Fitting a minibinder to anaphase-promoting complex subunit 7

This site on anaphase-promoting complex subunit 7, from flowering plants (Mesangiospermae), mixes oily helical surface with positively charged lysines and arginines. A binder has to cover the nonpolar patches while leaving those charges in contact with water or a suitable partner. All structures and binding outcomes here are computed, and none has been tested by experiment.

Target sequence: MLKRSLRVDDRHITGYIMKGNLHLSLNRPDLAVTDFRGAQELRADLRSYQGLVRAYLALSKCKDALFTAREAMKVMHQSAKALKLVGDVHAISSSGREKARKFYESAIRLEPGFLGAALALADLHVAEGRNKEAVLLLERYLRQWADDSLHIKLAQVFAATSLLSDALSHYQSALRINPHNEAAKKGLERLEKQMKGVDPDAPEDEDENEADDVDGDQDDAELL

Starting binder, a two-helix protein of 63 residues: SSEETDEYFEEFFKLADLKKIVQEELEKVKSSGKSDDKIIEILEEIIEFLREKLNPLIDKLVD

Predicted starting complex, target first:
């Protein structure tokens, strides 16, 4: 192959990545694929592989997502993030969970402080009913890293297993680390409803509920 | 099949670790200011051999 010196400005690659992430946030994964591929044409970049996997999964193109993650591993042979990308694709289906687990564990083996892989592994444990294993993993990570995402995940597991004061403590810890964490705020709100005996999934008192409910039950809710 | 995947991961990490060690050695030799071109050629050949072993192994792991 003829070696050509093409100078690629890192700002151009970052621009494509930012554009792709914007299109994902606007629920346009079809456009995000074009952006991330544009970045790849300039230079291989882990962020482009991560973006493509997210975009392809949003488009339900699991084969393209898996091919993308495989290519990331081939380009970045010692990347814990590439290992996690393969795990993320396999984790979509219950039949792929065992393989996803092996890839997440391998990512953690390569990079023990990879919180993203640890959180994903905890999600797998929960999805398969292994809540104690999820708790032990998350608590082990919290001993070394003070991180709001770890606290939120742990709070979610405790709430789901009716350990409500443990869940409350962890949501509060997440908010002490990051007061702007919306997942922690929503989780705490749901938890407070659950502790009062209100259905945590029930809609809040909204205009629709108030307008539709004119009887004494509505009066009790309105007097609060 | 689970045992095969575990064996493939062990082989993957072994080969990936070896490749990393050789790449680090190559960088040391190149940065020494006066390097032996034969040593550089040998290290580069080893890196390419390891890449050729790693890629099919990645295919087996991912599938």
């Amino acid at each position: 192959m003829l070696k050509r010196s093409l100078r690629v400005d890192d700002r151009h690659i970052t621009g494509y990545i930012m554009k792709g992430n914007l299109h994902l946030s606007l629920n346009r994964p079809d456009l995000a694929v074009t952006d991330f591929r544009g970045a790849q044409e300039l230079r291989a970049d882990l962020r482009s592989y991560q973006g493509l996997v997210r975009a392809y999964l949003a488009l339900s193109k699991c084969k393209d997502a898996l091919f993308t993650a495989r290519e990331a591993m081939k380009v970045m042979h010692q990347s814990a993030k590439a290992l996690k990308l393969v795990g993320d694709v396999h984790a979509i289906s219950s039949s792929g969970r065992e393989k996803a687990r092996k890839f997440y564990e391998s990512a953690i083996r390569l990079e023990p402080g990879f919180l993203g892989a640890a959180l994903a592994l905890a999600d797998l444990h929960v999805a398969e009913g292994r809540n104690k294993e999820a708790v032990l993993l998350l608590e082990r990570y919290l001993r070394q890293w003070a991180d709001d995402s770890l606290h939120i995940k742990l709070a979610q597991v405790f709430a789901a297993t009716s350990l409500l004061s443990d869940a409350l403590s962890h949501y509060q810890s997440a908010l002490r680390i990051n007061p702007h964490n919306e997942a922690a705020k929503k989780g705490l709100e749901r938890l407070e409803k659950q502790m009062k005996g209100v259905d945590p999934d029930a809609p809040e008192d909204e205009d629709e509920n108030e307008a539709d409910d004119v009887d004494g039950d509505q009066d009790d809710a309105e007097l609060l | 099949s689970s045992e095969e995947t575990d064996e493939y991961f062990e082989e993957f990490f072994k080969l990936a670790d070896l490749k990393k060690i050789v790449q680090e050695e190559l960088e040391k030799v190149k940065s020494s200011g006066k390097s032996d071109d034969k040593i550089i050629e040998i290290l580069e050949e080893i890196i390419e051999f390891l890449r050729e072993k790693l890629n099919p192994l990645i295919d087996k792991l991912v599938d």

Substitutions are always in the binder, and every residue numbered above 63 belongs to the target.

What comes of changing alanine 16 to asparagine, isoleucine 58 to tyrosine and leucine 61 to tyrosine? Ala16 meets target Gln78, Ile58 lies against Met73 and Lys74, and the backbone of Leu61 hydrogen-bonds to Lys99. The mutant is predicted to bind far more weakly. It has no reliable docked arrangement; the larger side chains may crowd the interface, though none can be singled out.

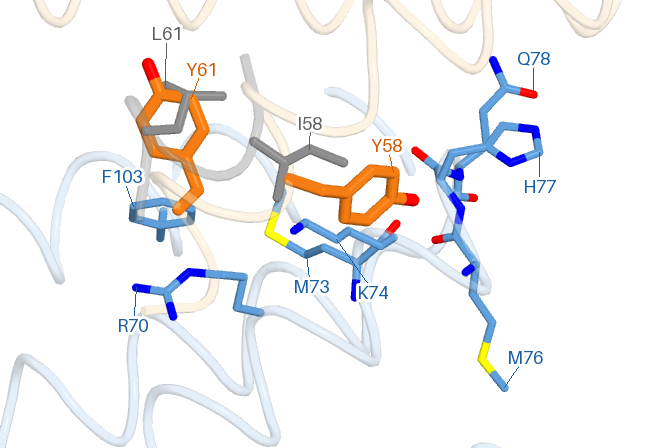
Isoleucine 58 and leucine 61 to tyrosine, laid onto the earlier pose near Met73, Lys74 and Phe103, with old side chains gray, new ones orange and target residues blue. In every panel, a dashed line is a polar contact in that particular model; the text follows the consensus of the predictions, so the two can differ.

How does phenylalanine 12 to valine fare? The ring rests on target Met73. This substitution is expected to reduce affinity sharply. The binder's placement becomes uncertain, probably because valine, though nonpolar, is too short to fill the ring's space.

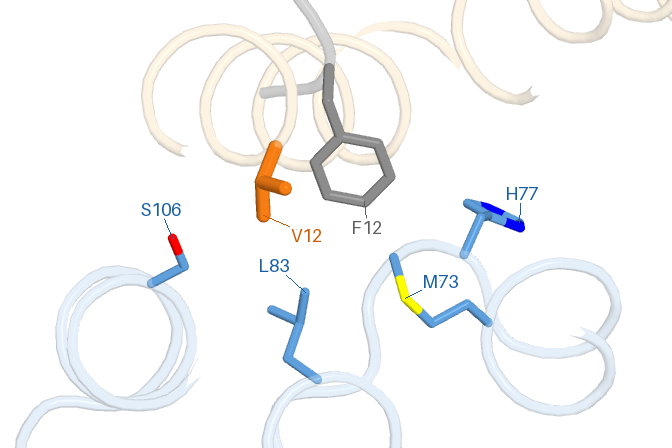
Phenylalanine 12 to valine, overlaid on the earlier pose beside Met73 and Leu83.

What about aspartate 17 to lysine? Asp17 hydrogen-bonds to target Gln78. Predicted binding is improved, making this the best design so far. Lys17 only grazes Gln78, so the contacts do not explain the gain, but that hydrogen bond appears dispensable.

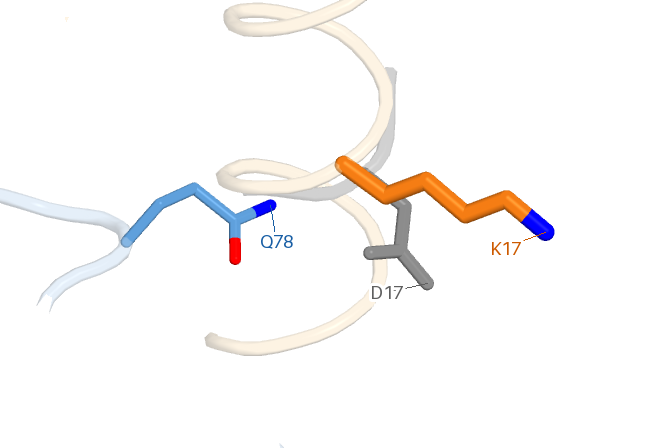
Aspartate 17 to lysine, beside Gln78.

What follows from phenylalanine 13 to leucine, lysine 17 to arginine and aspartate 63 to asparagine? Phe13 covers target Ser106, Arg109 and Leu110, Lys17 brushes Gln78, and Asp63 forms a salt bridge with Arg70. The combination is predicted to weaken binding. Leu13 misses Leu110, Asn63 loses the salt bridge, and Arg17 hydrogen-bonds to the backbone of Arg109 while bringing like charges together. Either electrostatic change could contribute.

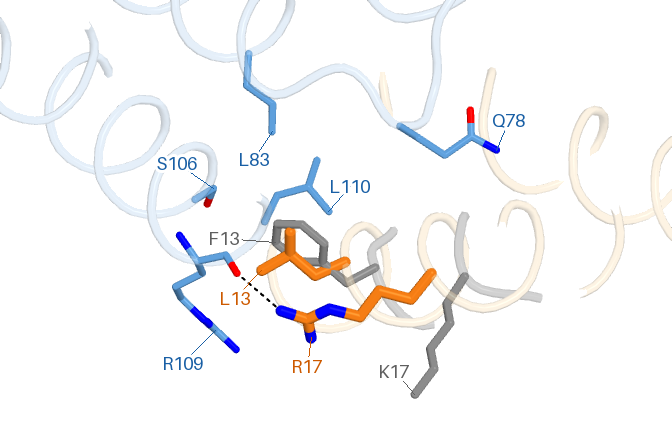
Phenylalanine 13 to leucine and lysine 17 to arginine, with Gln78, Ser106, Arg109 and Leu110.

How does the design respond to phenylalanine 12 to lysine with valine 62 to tyrosine? Phe12 contacts target Met73, while Val62 nestles among Leu66, Arg70 and Val86. Predicted binding is greatly reduced. No convincing complex emerges, perhaps because lysine puts charge on an oily patch, tyrosine overfills a small hollow, or both.

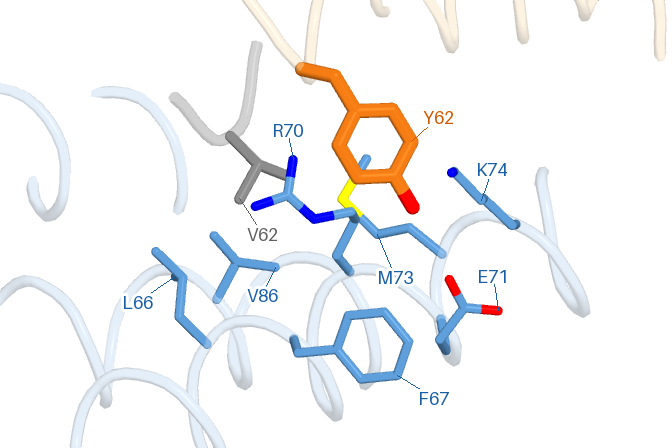
Valine 62 to tyrosine, overlaid on the earlier pose near Leu66, Arg70 and Val86.

What happens with glutamate 10 to methionine, lysine 19 to isoleucine and aspartate 59 to glutamate? Glu10 pairs with target Arg109, Lys19 hydrogen-bonds to His77, and Asp59 pairs with Arg70 and Lys74. This mutant is predicted to bind more weakly. Glu59 keeps its salt bridges, but Met10 finds no lasting partner, Ile19 shifts to Gln78, and Phe12 leaves Met73. The lost polar contacts are plausible causes.

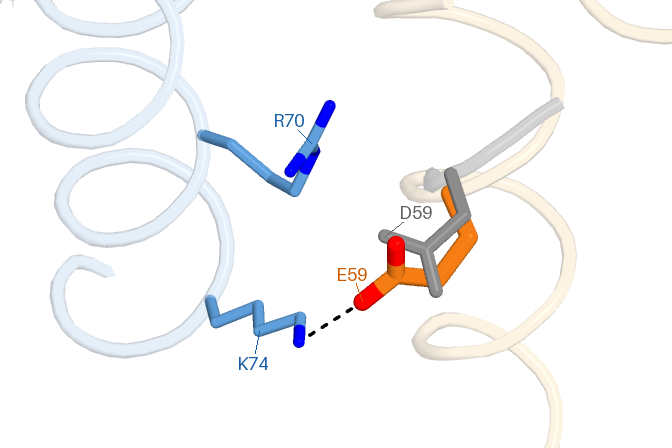
Aspartate 59 to glutamate, with Arg70 and Lys74.

Does leucine 61 to glutamate make a difference? Leu61 contacts target Lys99 through its backbone. The substitution is predicted to weaken binding severely, and the docking becomes unreliable. Glutamate has the same backbone, so the side chain presumably matters, perhaps as nonpolar support near target Phe103.

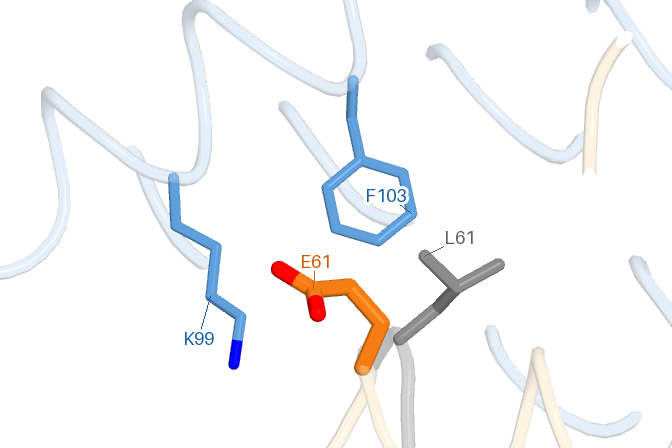
Leucine 61 to glutamate, near Lys99 and Phe103.

Where do phenylalanine 12 to serine and asparagine 55 to lysine lead? Phe12 sits on target Met73, and Asn55 touches Lys74 and hydrogen-bonds to His77. A large drop in affinity is expected. The complex cannot be placed with confidence. Serine, like valine and lysine, probably fails to replace the ring, and Lys55 may also repel Lys74.

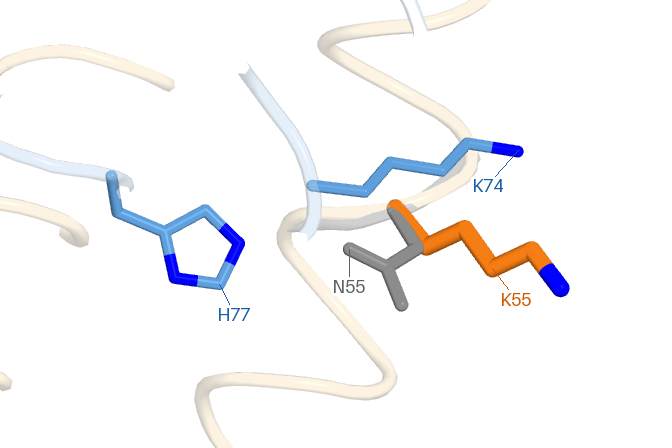
Asparagine 55 to lysine, overlaid on the earlier pose with Lys74 and His77.

What is the effect of lysine 19 to valine plus isoleucine 58 to methionine? Lys19 hydrogen-bonds to target His77, and Ile58 spans Met73 and Lys74. Together they are predicted to weaken binding greatly. Val19 touches Gln78 instead of His77, and both Met58 and the binder's Asn55 lose Lys74. Despite new contacts elsewhere, the fit along this stretch seems to loosen.

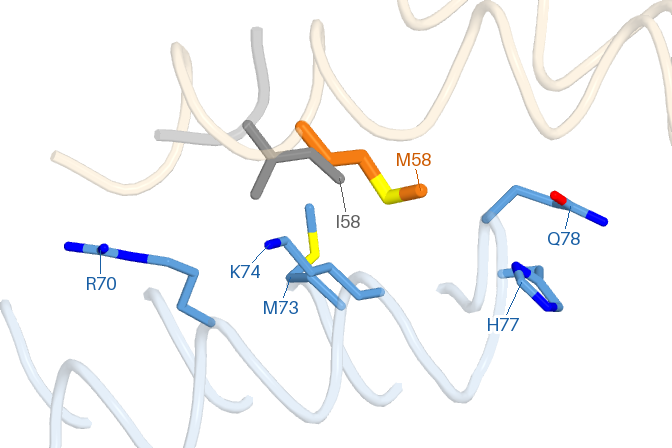
Isoleucine 58 to methionine, near Met73, Lys74 and His77.

And phenylalanine 9 to methionine with aspartate 63 to asparagine? Phe9 lies across target Lys102, Phe103 and Ser106, and Asp63 pairs with Arg70. Predicted binding is reduced. Met9 no longer reaches Lys102, and Asn63 again gives up the salt bridge. Both mutants carrying Asn63 fare worse, which suggests the charge helps, though neither isolates it.

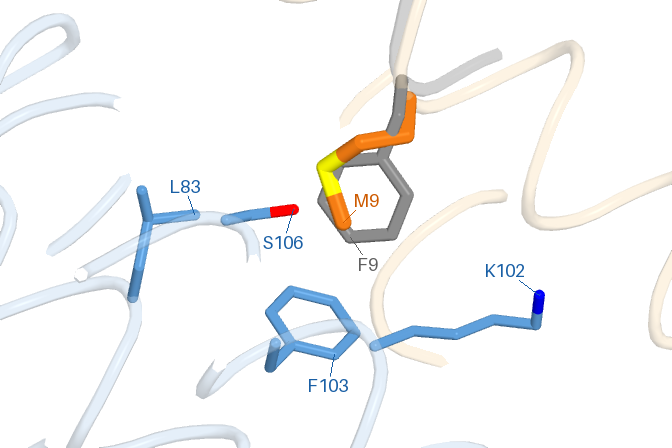
Phenylalanine 9 to methionine, with Lys102, Phe103 and Ser106.

What does aspartate 37 to lysine do? Asp37 has no lasting contact with the target. Predicted binding is essentially unchanged, and the substitution is not kept. Lys37 also stays clear of the target, which probably explains why reversing the charge matters so little.

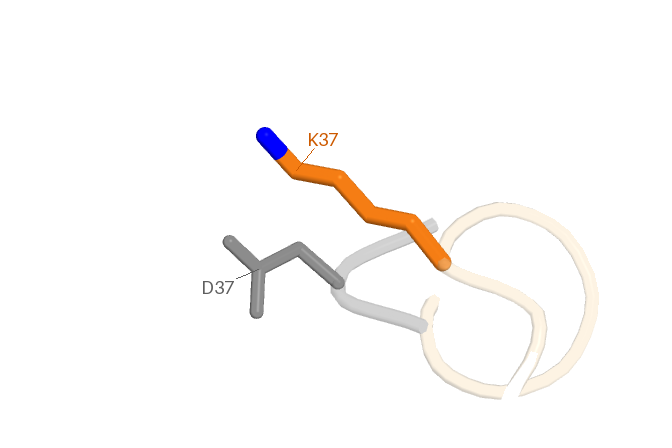
Aspartate 37 to lysine, with no target residue close enough to draw.

What if aspartate 37 to lysine joins phenylalanine 13 to leucine and isoleucine 42 to arginine? Of these, only Phe13 touches the target, at Ser106, Arg109 and Leu110. The mutant is predicted to bind more tightly, and all three substitutions enter the best design so far. Leu13 keeps those contacts here, while Phe12 gains target Leu83 and Leu61 gains Phe103. Lys37 and Arg42 make no lasting contact. Since Lys37 alone was neutral, closer seating around Leu13 or an indirect effect of Arg42 may be responsible.

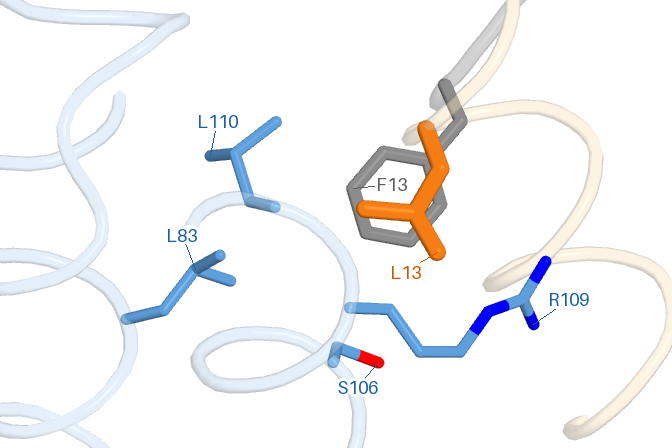
Phenylalanine 13 to leucine, with Leu83, Ser106, Arg109 and Leu110.

How do serine 35 to lysine and proline 56 to glycine play out? Neither Ser35, in the loop, nor Pro56, in the second helix, steadily touches the target. The pair is expected to enhance affinity and is carried into the best design so far. Neither new residue engages the target, and Lys19 and Leu61 lose some packing, so contacts offer no explanation. Removing proline might relax the helix.

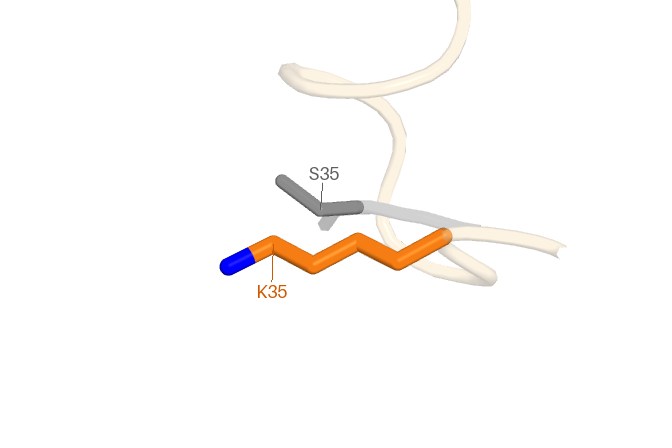
Serine 35 to lysine, with no target residue within drawing range.

What results from valine 62 to isoleucine? Val62 fits against target Leu66, Arg70, Val86 and Phe103, with a backbone hydrogen bond to His90. Predicted binding stays about level, so valine remains. Ile62 touches the same side chains, and its backbone bonds to Lys99 instead. The hollow apparently has room for a little more hydrocarbon.

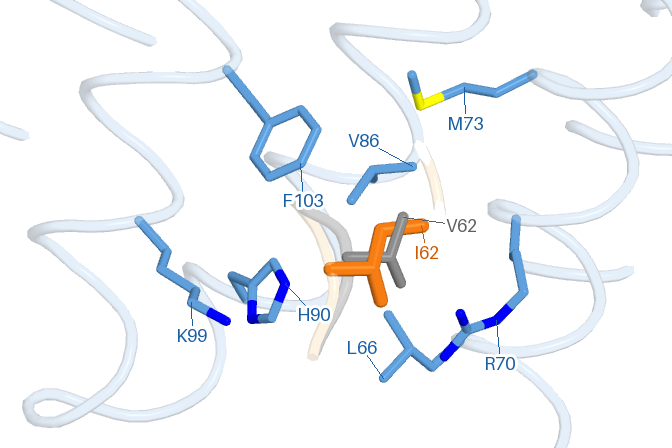
Valine 62 to isoleucine, among Leu66, Arg70, Val86 and Phe103.

What happens on changing isoleucine 58 to glutamine, leucine 61 to glutamine and valine 62 to aspartate? Ile58 contacts target Met73 and Lys74, the Leu61 backbone meets Lys99, and Val62 occupies its hollow. These substitutions are expected to reduce affinity drastically. No dependable binding mode remains, probably because polar groups are costly to bury against this largely nonpolar surface.

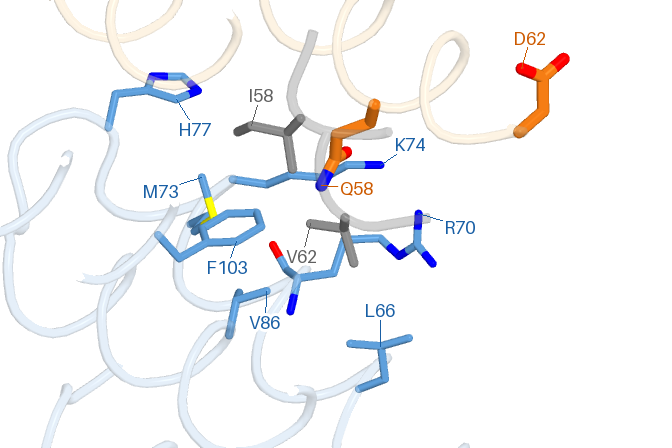
Valine 62 to aspartate and isoleucine 58 to glutamine, overlaid on the earlier pose near Leu66, Arg70, Met73 and Val86.

How is leucine 54 to phenylalanine received? Leu54 leans on target His77. Predicted binding is much reduced. Phe54 contacts Gln78 instead, and the binder's Lys20 loses its contact there, suggesting that the bulkier ring disturbs this edge.

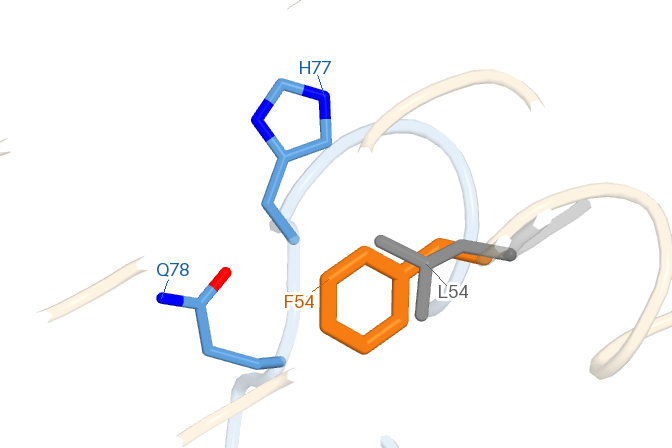
Leucine 54 to phenylalanine, with His77 and Gln78.

The best design overall is predicted to bind far more tightly than the start, with a confidently modelled interface. Its new residues are Leu13, Lys17, Lys35, Lys37, Arg42 and Gly56.

Its sequence: SSEETDEYFEEFLKLAKLKKIVQEELEKVKSSGKKDKKIIERLEEIIEFLREKLNGLIDKLVD

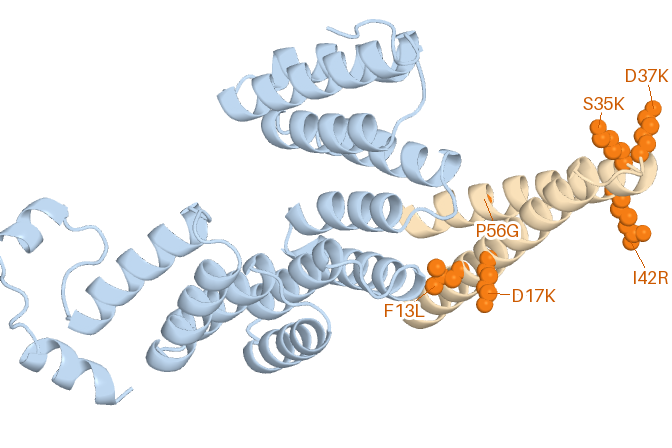
The whole final complex, with the target pale blue, the binder pale orange and side chains that differ from the start as orange spheres.

The predictions favor a closely fitted nonpolar center. On the binder's first helix, that means a large ring at position 12 against target Met73 and Leu83, probably another at 9 against Phe103, and leucine or phenylalanine at 13. On the second helix, they favor leucine at 54 and 61, isoleucine at 58, and valine or isoleucine at 62.

Around that center, the favored design keeps acids facing the target's positive charges: Asp6 with Lys102, Glu10 with Arg109, Asp59 with Arg70 and Lys74, and Asp63 with Arg70. Lys19 and Asn55 hydrogen-bond to His77, and lysine is preferred to aspartate at 17. The predictions argue against shrinking Phe12, enlarging Leu54 or charging position 61. Less directly, they disfavor polar groups or tyrosine at 58 and 62, and the loss of those salt bridges.